# Remodeling a Two-Helix Minibinder for an ImmA/IrrE Family Metallo-Endopeptidase

The target is an ImmA/IrrE family metallo-endopeptidase from Ruminococcus, and the binder is a 69-residue minibinder.

Target sequence: MDSDAVYRQIRNLIQHWGTNDPLQLAADMGIMLYDCPDFSQLLGMYTCRWRHRIVLMNPNVHENLYRMVLAHEIGHDQLHRHLAGGEGLREFRLFHTSSQTEYEANVWAAHLLIDNGELMELILNGYDAAAAASMLGVDVNLLLIKVQQMQKLGMRLRLPYAPDSTFFRKIRES

Starting binder sequence: NIILKILFDILIILTIAEVLVELKIDEIDEDGDGDGDEKKELKKILKKIRKLEKLVKKLYEKEEEKEKQ

Every structure and every outcome described here was computed by a prediction model; none has been confirmed by experiment.

## The outer end of helix 2

Trial 1 made two replacements in helix 2 of the starting binder, the first working design: Lys48Glu/Glu64Lys. In the Lys48Glu/Glu64Lys variant, recognition of the target was predicted to be better, so both replacements were carried forward. This is surprising at first sight. Glu64 had formed a salt bridge with the target's Arg51, and Lys64 made no steady contact. Residue 48 touched nothing before or after. The one contact gained was between the binder's Val19, in helix 1, and the target's Arg90. The contacts do not explain the gain, and the two replacements cannot be separated.

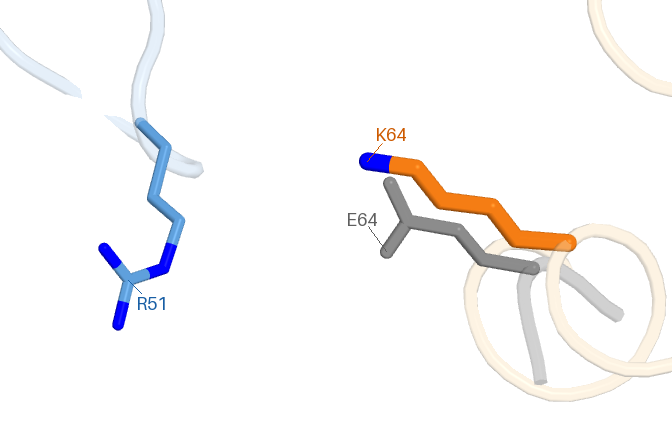
Glu64Lys near the target's Arg51, with the old side chain in gray, the new one in orange and the target in blue. These views use one predicted model apiece and draw its polar contacts as dashes; the text goes by what most predictions agree on, which may be fewer bonds.

## The face of helix 1

Trial 2 replaced two residues in helix 1: Val19Leu/Glu22Leu. Predicted affinity for Val19Leu/Glu22Leu showed a large decline from the working design, which was kept. Val19 had rested on Phe39, Met45 and Arg90 of the target; Leu19 kept all three and added Leu42. Glu22 had sat near the like-charged Glu87 while forming a salt bridge with Arg90. Leu22 only touched Glu87. The likely cost was that ion pair, since leucine has no charge to offer an arginine. The binder's Thr15 also lost its hydrogen bond to Arg49.

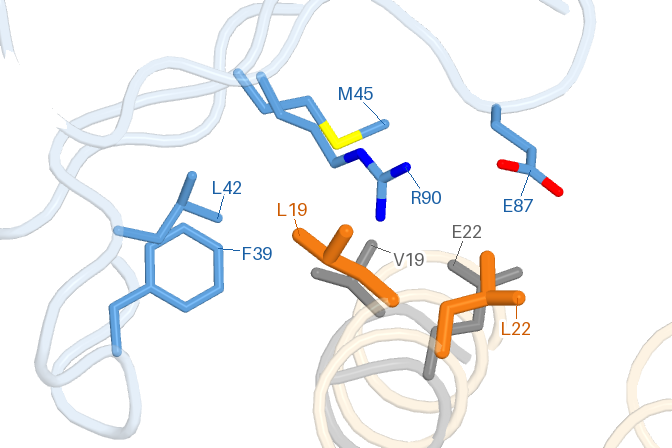
Val19Leu and Glu22Leu beside the target's Phe39, Leu42, Met45, Glu87 and Arg90.

Trial 3 combined three replacements in helix 1 with one in helix 2: Phe8Leu/Leu11Gln/Ile16Leu/Glu53Phe. Built from the working design, this variant was predicted to be much the weaker binder, and it was dropped. Phe8 had covered the target's Met32 and His52, but Leu8 only grazed His52. Leu11 had lain against Trp50, where Gln11 made just a marginal contact. Leu16 moved from Cys36 and Leu56 to Tyr34 and Ile54. Glu53 gave up its salt bridge with Arg49, and Phe53 gained little from Trp50. The whole binder shifted, perhaps because several anchors weakened at once.

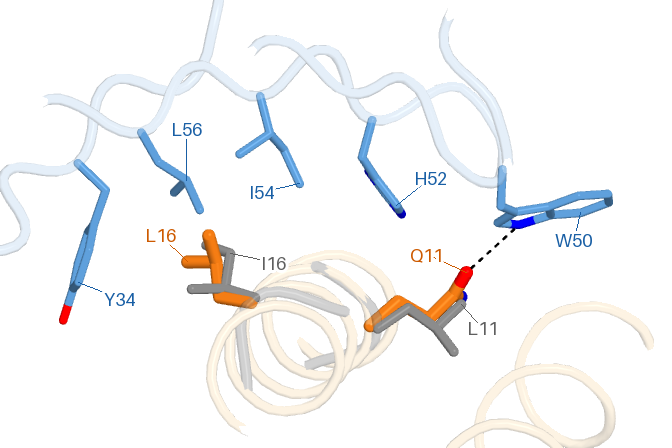
Leu11Gln and Ile16Leu near the target's Tyr34, Trp50, His52, Ile54 and Leu56, with the old binder laid onto the new pose.

Trial 4 changed two helix 1 residues: Ile16Trp/Glu22Asp. Engineered into the working design, Ile16Trp/Glu22Asp was predicted to loosen binding severely, and the working design stood. Ile16 had nestled against the target's Cys36 and Leu56, and Glu22 had paired with Arg90. The model found no reliable placement for the variant, so its contacts cannot be read. Tryptophan is far bulkier than isoleucine and may not have fitted, but the shorter acid at position 22 could also have contributed.

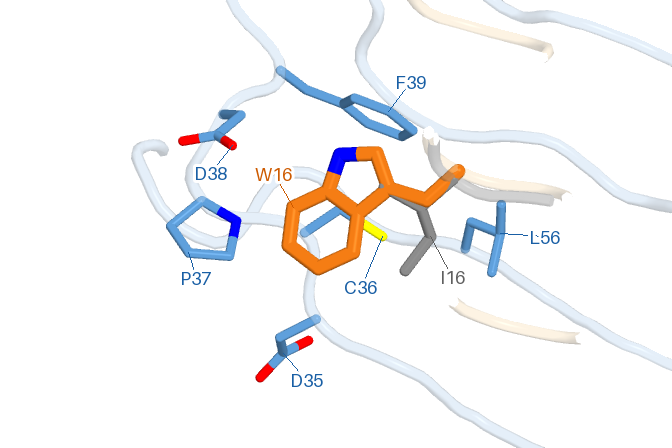
Ile16Trp around the target's Asp35, Cys36, Pro37, Asp38, Phe39 and Leu56.

Trial 5 made four replacements along helix 1: Ile12Met/Leu20Ile/Glu22Ala/Leu23Met. Adding these to the binder was predicted to make binding much weaker, so none was kept. Met12 still touched Tyr34 and Ile54 of the target, and Ile20 still touched Asp38 and Phe39. Met23 kept Leu42 but lost Phe92. Ala22 could no longer pair with Arg90, which it only brushed. A new salt bridge between the binder's Arg50 and the target's Glu87 did not make up the difference. The lost charge at position 22 is a plausible cause, though not an isolated one.

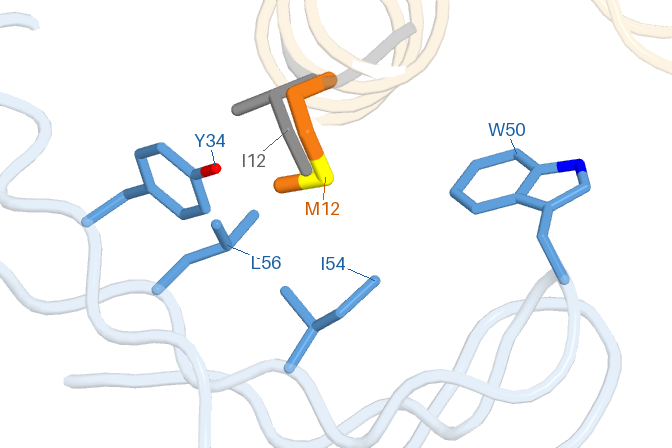
Ile12Met by the target's Tyr34, Trp50, Ile54 and Leu56.

Trial 6 replaced two helix 1 residues: Leu11Ile/Ile16Glu. With Leu11Ile/Ile16Glu present, the binder's hold on the target was expected to loosen, and the variant was set aside. Ile11 still lay against Trp50, as Leu11 had. Glu16 kept Cys36 but lost Leu56 and came close to the target's Asp38, which carries the same negative charge. That repulsion, in a spot where a greasy side chain had been, probably hurt. Extra contacts from Phe8, Thr15 and Val56 of the binder did not rescue the variant.

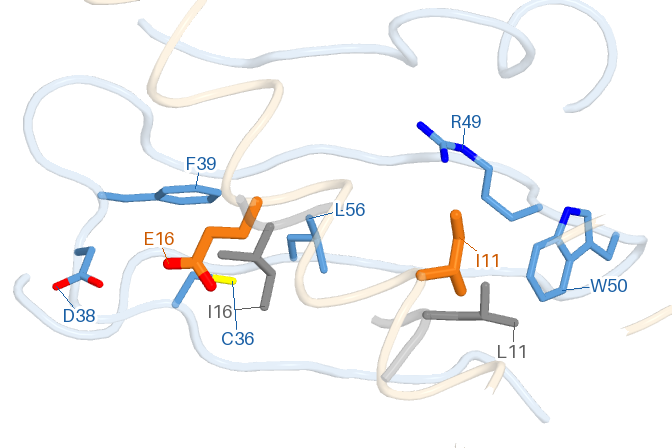
Leu11Ile and Ile16Glu near the target's Cys36, Asp38, Phe39, Arg49, Trp50 and Leu56.

## From the strand residues to the arginines

Trial 7 made four replacements in helix 1: Phe8Tyr/Ile12Tyr/Thr15Val/Glu22Asp. In this variant, recognition of the target was predicted to be poorer, and the working design remained. Tyr8 kept Met32 and His52, added Trp50, and made a hydrogen bond to His52 through its own backbone. Tyr12 traded Tyr34 for Met32 and His52 while keeping Ile54. Val15 rested on Arg49 and Ile54 in place of Thr15's hydrogen bond to Arg49. Asp22 no longer reached Arg90, perhaps because its side chain is shorter than glutamate's. The binder shifted as a whole, so the new contacts came at the expense of old ones, including Val19 with Phe39.

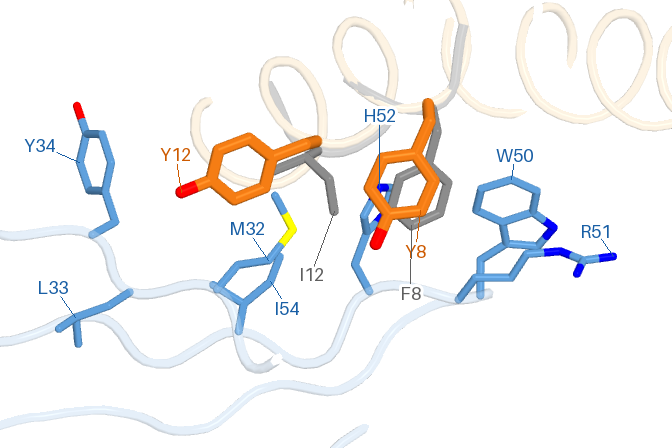
Phe8Tyr and Ile12Tyr near the target's Met32, Leu33, Tyr34, Trp50, Arg51, His52 and Ile54, with the old binder laid onto the new pose.

Trial 8 changed one residue in each helix: Val19Ser/Glu53His. Predicted affinity for Val19Ser/Glu53His fell far below that of the working design, which was retained. Val19 had covered Phe39, Met45 and Arg90 of the target, and Glu53 had formed a salt bridge with Arg49. No dependable pose emerged for the variant. Serine is small and polar, a poor match for Phe39 and Met45, and that may be part of the reason.

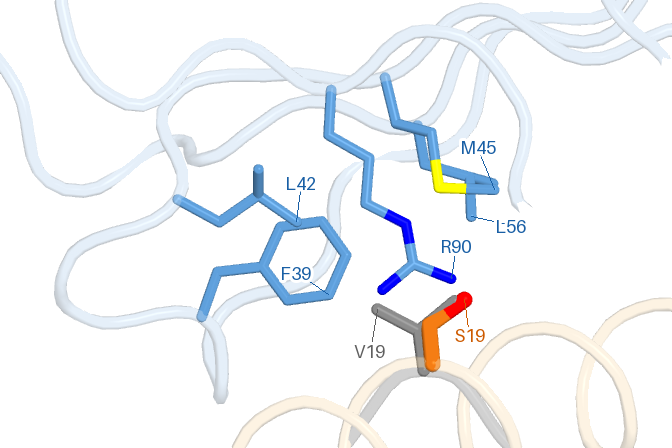
Val19Ser by the target's Phe39, Leu42, Met45, Leu56 and Arg90, with the variant laid onto the earlier pose.

Trial 9 combined three helix 1 replacements with one in helix 2: Thr15Val/Val19Ile/Glu22Lys/Ile45Leu. Built from the working design, this variant was predicted to be a far weaker binder, and it was rejected. Val15 touched Arg49 and Trp50 but made no hydrogen bond. Ile19 kept Phe39 and Met45 and swapped Arg90 for Leu56. Residue 45 had no steady contact either way. Lys22 put a positive charge beside the positive Arg90, a likely source of the loss, even though the binder's Asp26 formed a new salt bridge with that arginine.

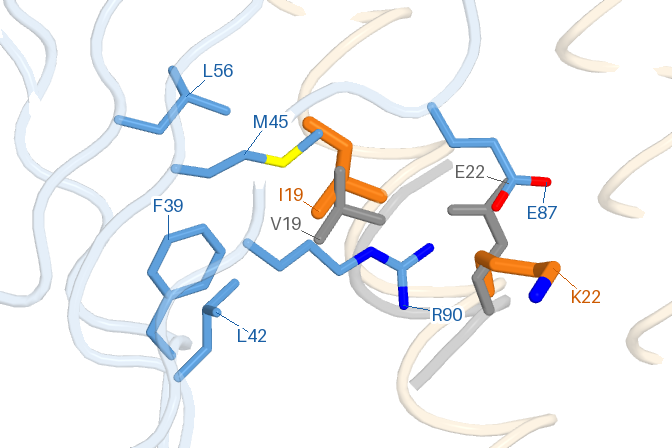
Val19Ile and Glu22Lys near the target's Phe39, Leu42, Met45, Leu56, Glu87 and Arg90.

## The far end of helix 1 and its neighbors

Trial 10 replaced one residue in each helix: Leu23Ile/Glu53Tyr. Engineered into the working design, Leu23Ile/Glu53Tyr was predicted to loosen binding, so the working design carried on. Leu23 had touched the target's Leu42 and Phe92; Ile23 touched Phe39 instead. Glu53 gave up its salt bridge with Arg49, while Tyr53 made a hydrogen bond to His52 and lay against it. The binder shifted, and Ile12 exchanged Tyr34 and Ile54 for Met32. The new tyrosine contacts apparently did not repay what was lost.

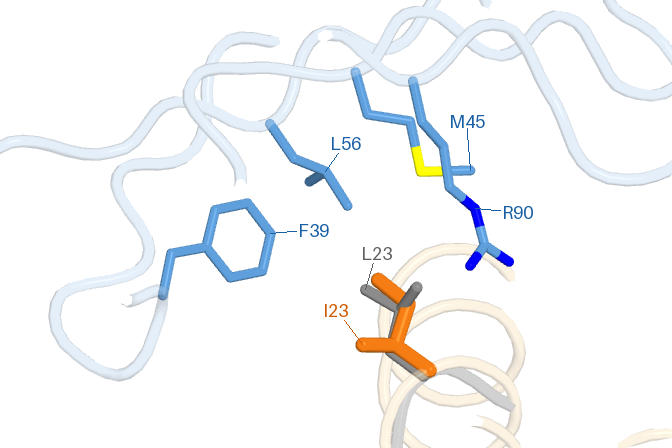
Leu23Ile by the target's Phe39, Met45, Leu56 and Arg90, with the old binder laid onto the new pose.

Trial 11 changed two helix 1 residues: Phe8Gln/Glu22Arg. Adding Phe8Gln/Glu22Arg was predicted to make binding much weaker, and neither replacement was kept. Phe8 had covered Met32 and His52, and Glu22 had paired with the target's Arg90. The variant gave no pose worth interpreting. Arginine at position 22 would have set like charge against Arg90, which may have contributed.

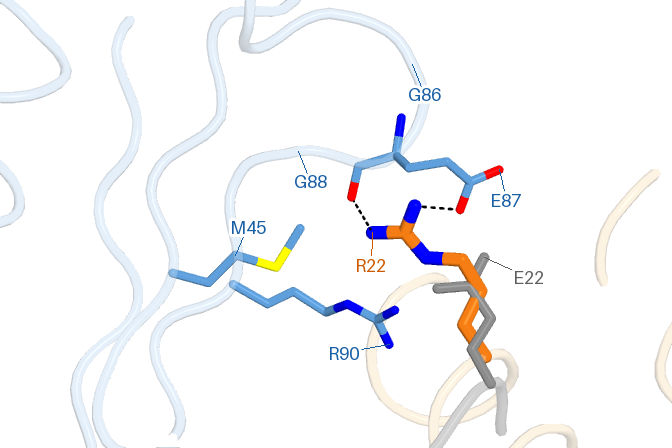
Glu22Arg around the target's Met45, Gly86, Glu87, Gly88 and Arg90.

Trial 12 replaced two neighbors near the end of helix 1: Leu20Phe/Leu23Ile. With Leu20Phe/Leu23Ile in place, the binder's hold on the target was expected to loosen greatly, and the working design was unchanged. Leu20 had rested on Asp38 and Phe39, and Leu23 on Leu42 and Phe92. Here too the predicted placement was too uncertain to show new contacts. The larger phenylalanine may have crowded this region, but the trial does not separate the two replacements.

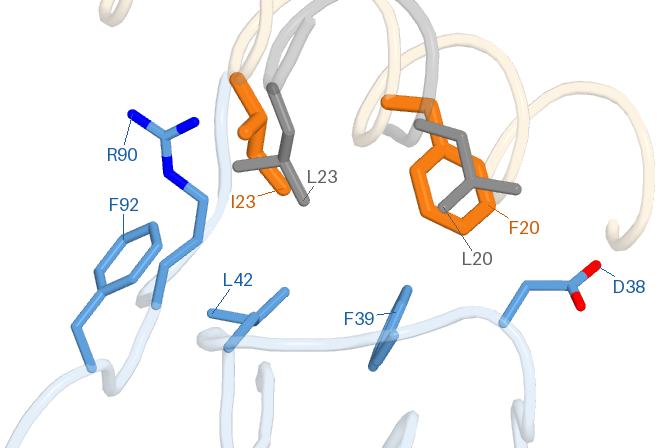
Leu20Phe and Leu23Ile near the target's Asp38, Phe39, Leu42, Arg90 and Phe92.

## Around the target's Trp50

Trial 13 changed one residue in each helix: Phe8Gln/Lys57Met. In the Phe8Gln/Lys57Met variant, recognition of the target was predicted to be far poorer, and both replacements were discarded. Gln8 still touched Met32 and His52, and Met57 still lay against Trp50, as Lys57 had. Yet the binder shifted: Ile12 lost Ile54, Thr15 lost its hydrogen bond to Arg49, and Ile16 lost Cys36. Polar glutamine is probably a weaker anchor than aromatic phenylalanine beside Met32.

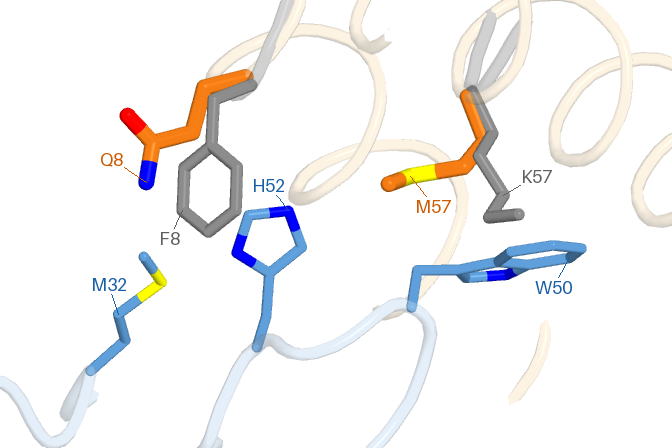
Phe8Gln and Lys57Met near the target's Met32, Trp50 and His52, with the old binder laid onto the new pose.

Trial 14 replaced two helix 1 residues: Leu11Met/Thr15Leu. Predicted affinity for Leu11Met/Thr15Leu improved on the working design, and the variant took its place. Met11 kept the contact with Trp50. Thr15 had made a hydrogen bond to Arg49; Leu15 instead lay against Arg49, Trp50, Ile54 and Leu56. The broader nonpolar contact plausibly outweighed the lost hydrogen bond, though the two replacements came together.

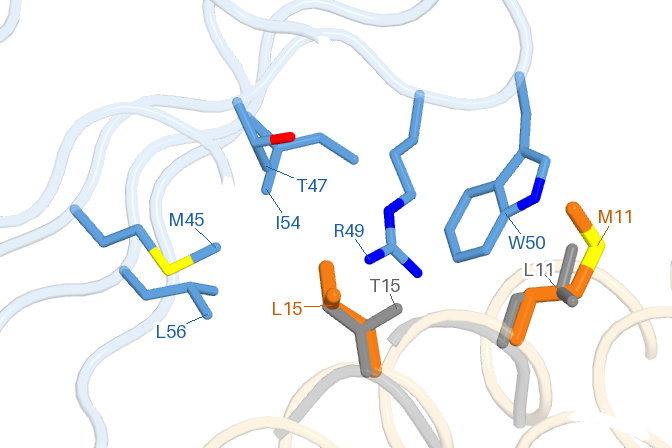
Leu11Met and Thr15Leu by the target's Met45, Thr47, Arg49, Trp50, Ile54 and Leu56.

Trial 15 combined three helix 1 replacements with one in helix 2: Glu18Ile/Leu20Tyr/Glu22Arg/Lys64Asn. Built from the new working design, this variant was predicted to be much the weaker binder, and it was abandoned. Glu18 had formed a salt bridge with Arg49, which Ile18 merely brushed. Tyr20 lost Phe39 and only skimmed Asp38. Arg22 faced the like-charged Arg90. Residue 64 made no steady contact either way. Losing two acids that had paired with target arginines probably weighed heavily.

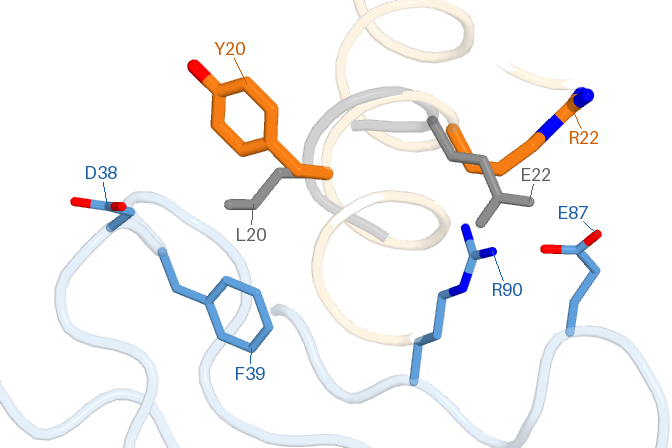
Leu20Tyr and Glu22Arg near the target's Asp38, Phe39, Glu87 and Arg90.

Trial 16 made two replacements in each helix: Leu4Ile/Met11Leu/Lys57Glu/Lys66Ile. Engineered into the working design, these were predicted to tighten binding, and all four were carried forward. Leu11, the original residue restored, still lay against Trp50, and so did Glu57. Residues 4 and 66 had no steady contact before or after. The binder's Tyr60 gained a hydrogen bond to His52, while Leu23 lost its contact with Phe39. The contacts give no clear reason for the gain.

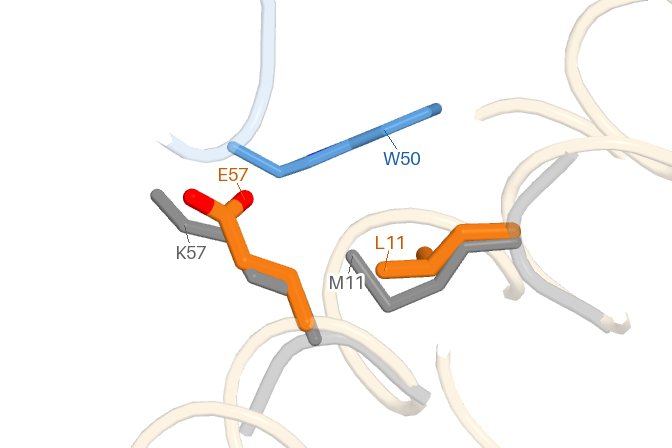
Met11Leu and Lys57Glu beside the target's Trp50.

## The finished design

The design from Trial 16 was the best overall, and was predicted to be far better than the starting binder.

Final binder sequence: NIIIKILFDILIILLIAEVLVELKIDEIDEDGDGDGDEKKELKKILKEIRKLEKLVEKLYEKEKEIEKQ

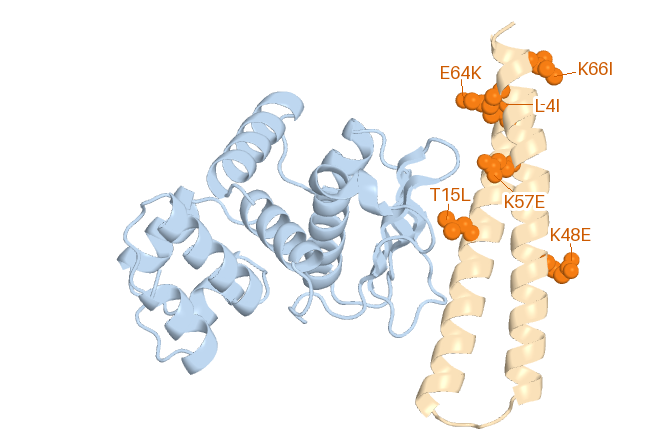
The whole final complex, with the target in pale blue, the binder in pale orange and the side chains that differ from the start as orange spheres.

## What this target wants from a binder

The predictions favor a nonpolar face on helix 1, flanked by acids. Phe8 covers Met32, Trp50 and His52; Leu11 meets Trp50; Ile12 meets Tyr34 and Ile54; Ile16 meets Cys36 and Leu56. Val19, Leu20 and Leu23 continue toward Phe39, Met45, Leu42 and Phe92. Every replacement tried at positions 8, 12, 16, 19, 20 and 23 belonged to a weaker variant, even when its size or polarity was similar. Leucine at 15 is favored, though it arrived with another replacement; valine there appeared only in weaker variants.

The target's arginines call for acids: Glu18 and Glu53 for Arg49, and Glu22 for Arg90. Replacing Glu22 with nonpolar, basic or shorter acidic residues always accompanied a loss, despite its closeness to Glu87. None of these positions was tested alone, so the lesson is a consistent pattern, not proof.

Best avoided, on these predictions, are basic residues facing Arg90, an acid near Asp38, and polar or oversized side chains in the nonpolar face. Helix 2 allows more freedom at 57 and 64, where changing the charge accompanied gains that the contacts leave unexplained.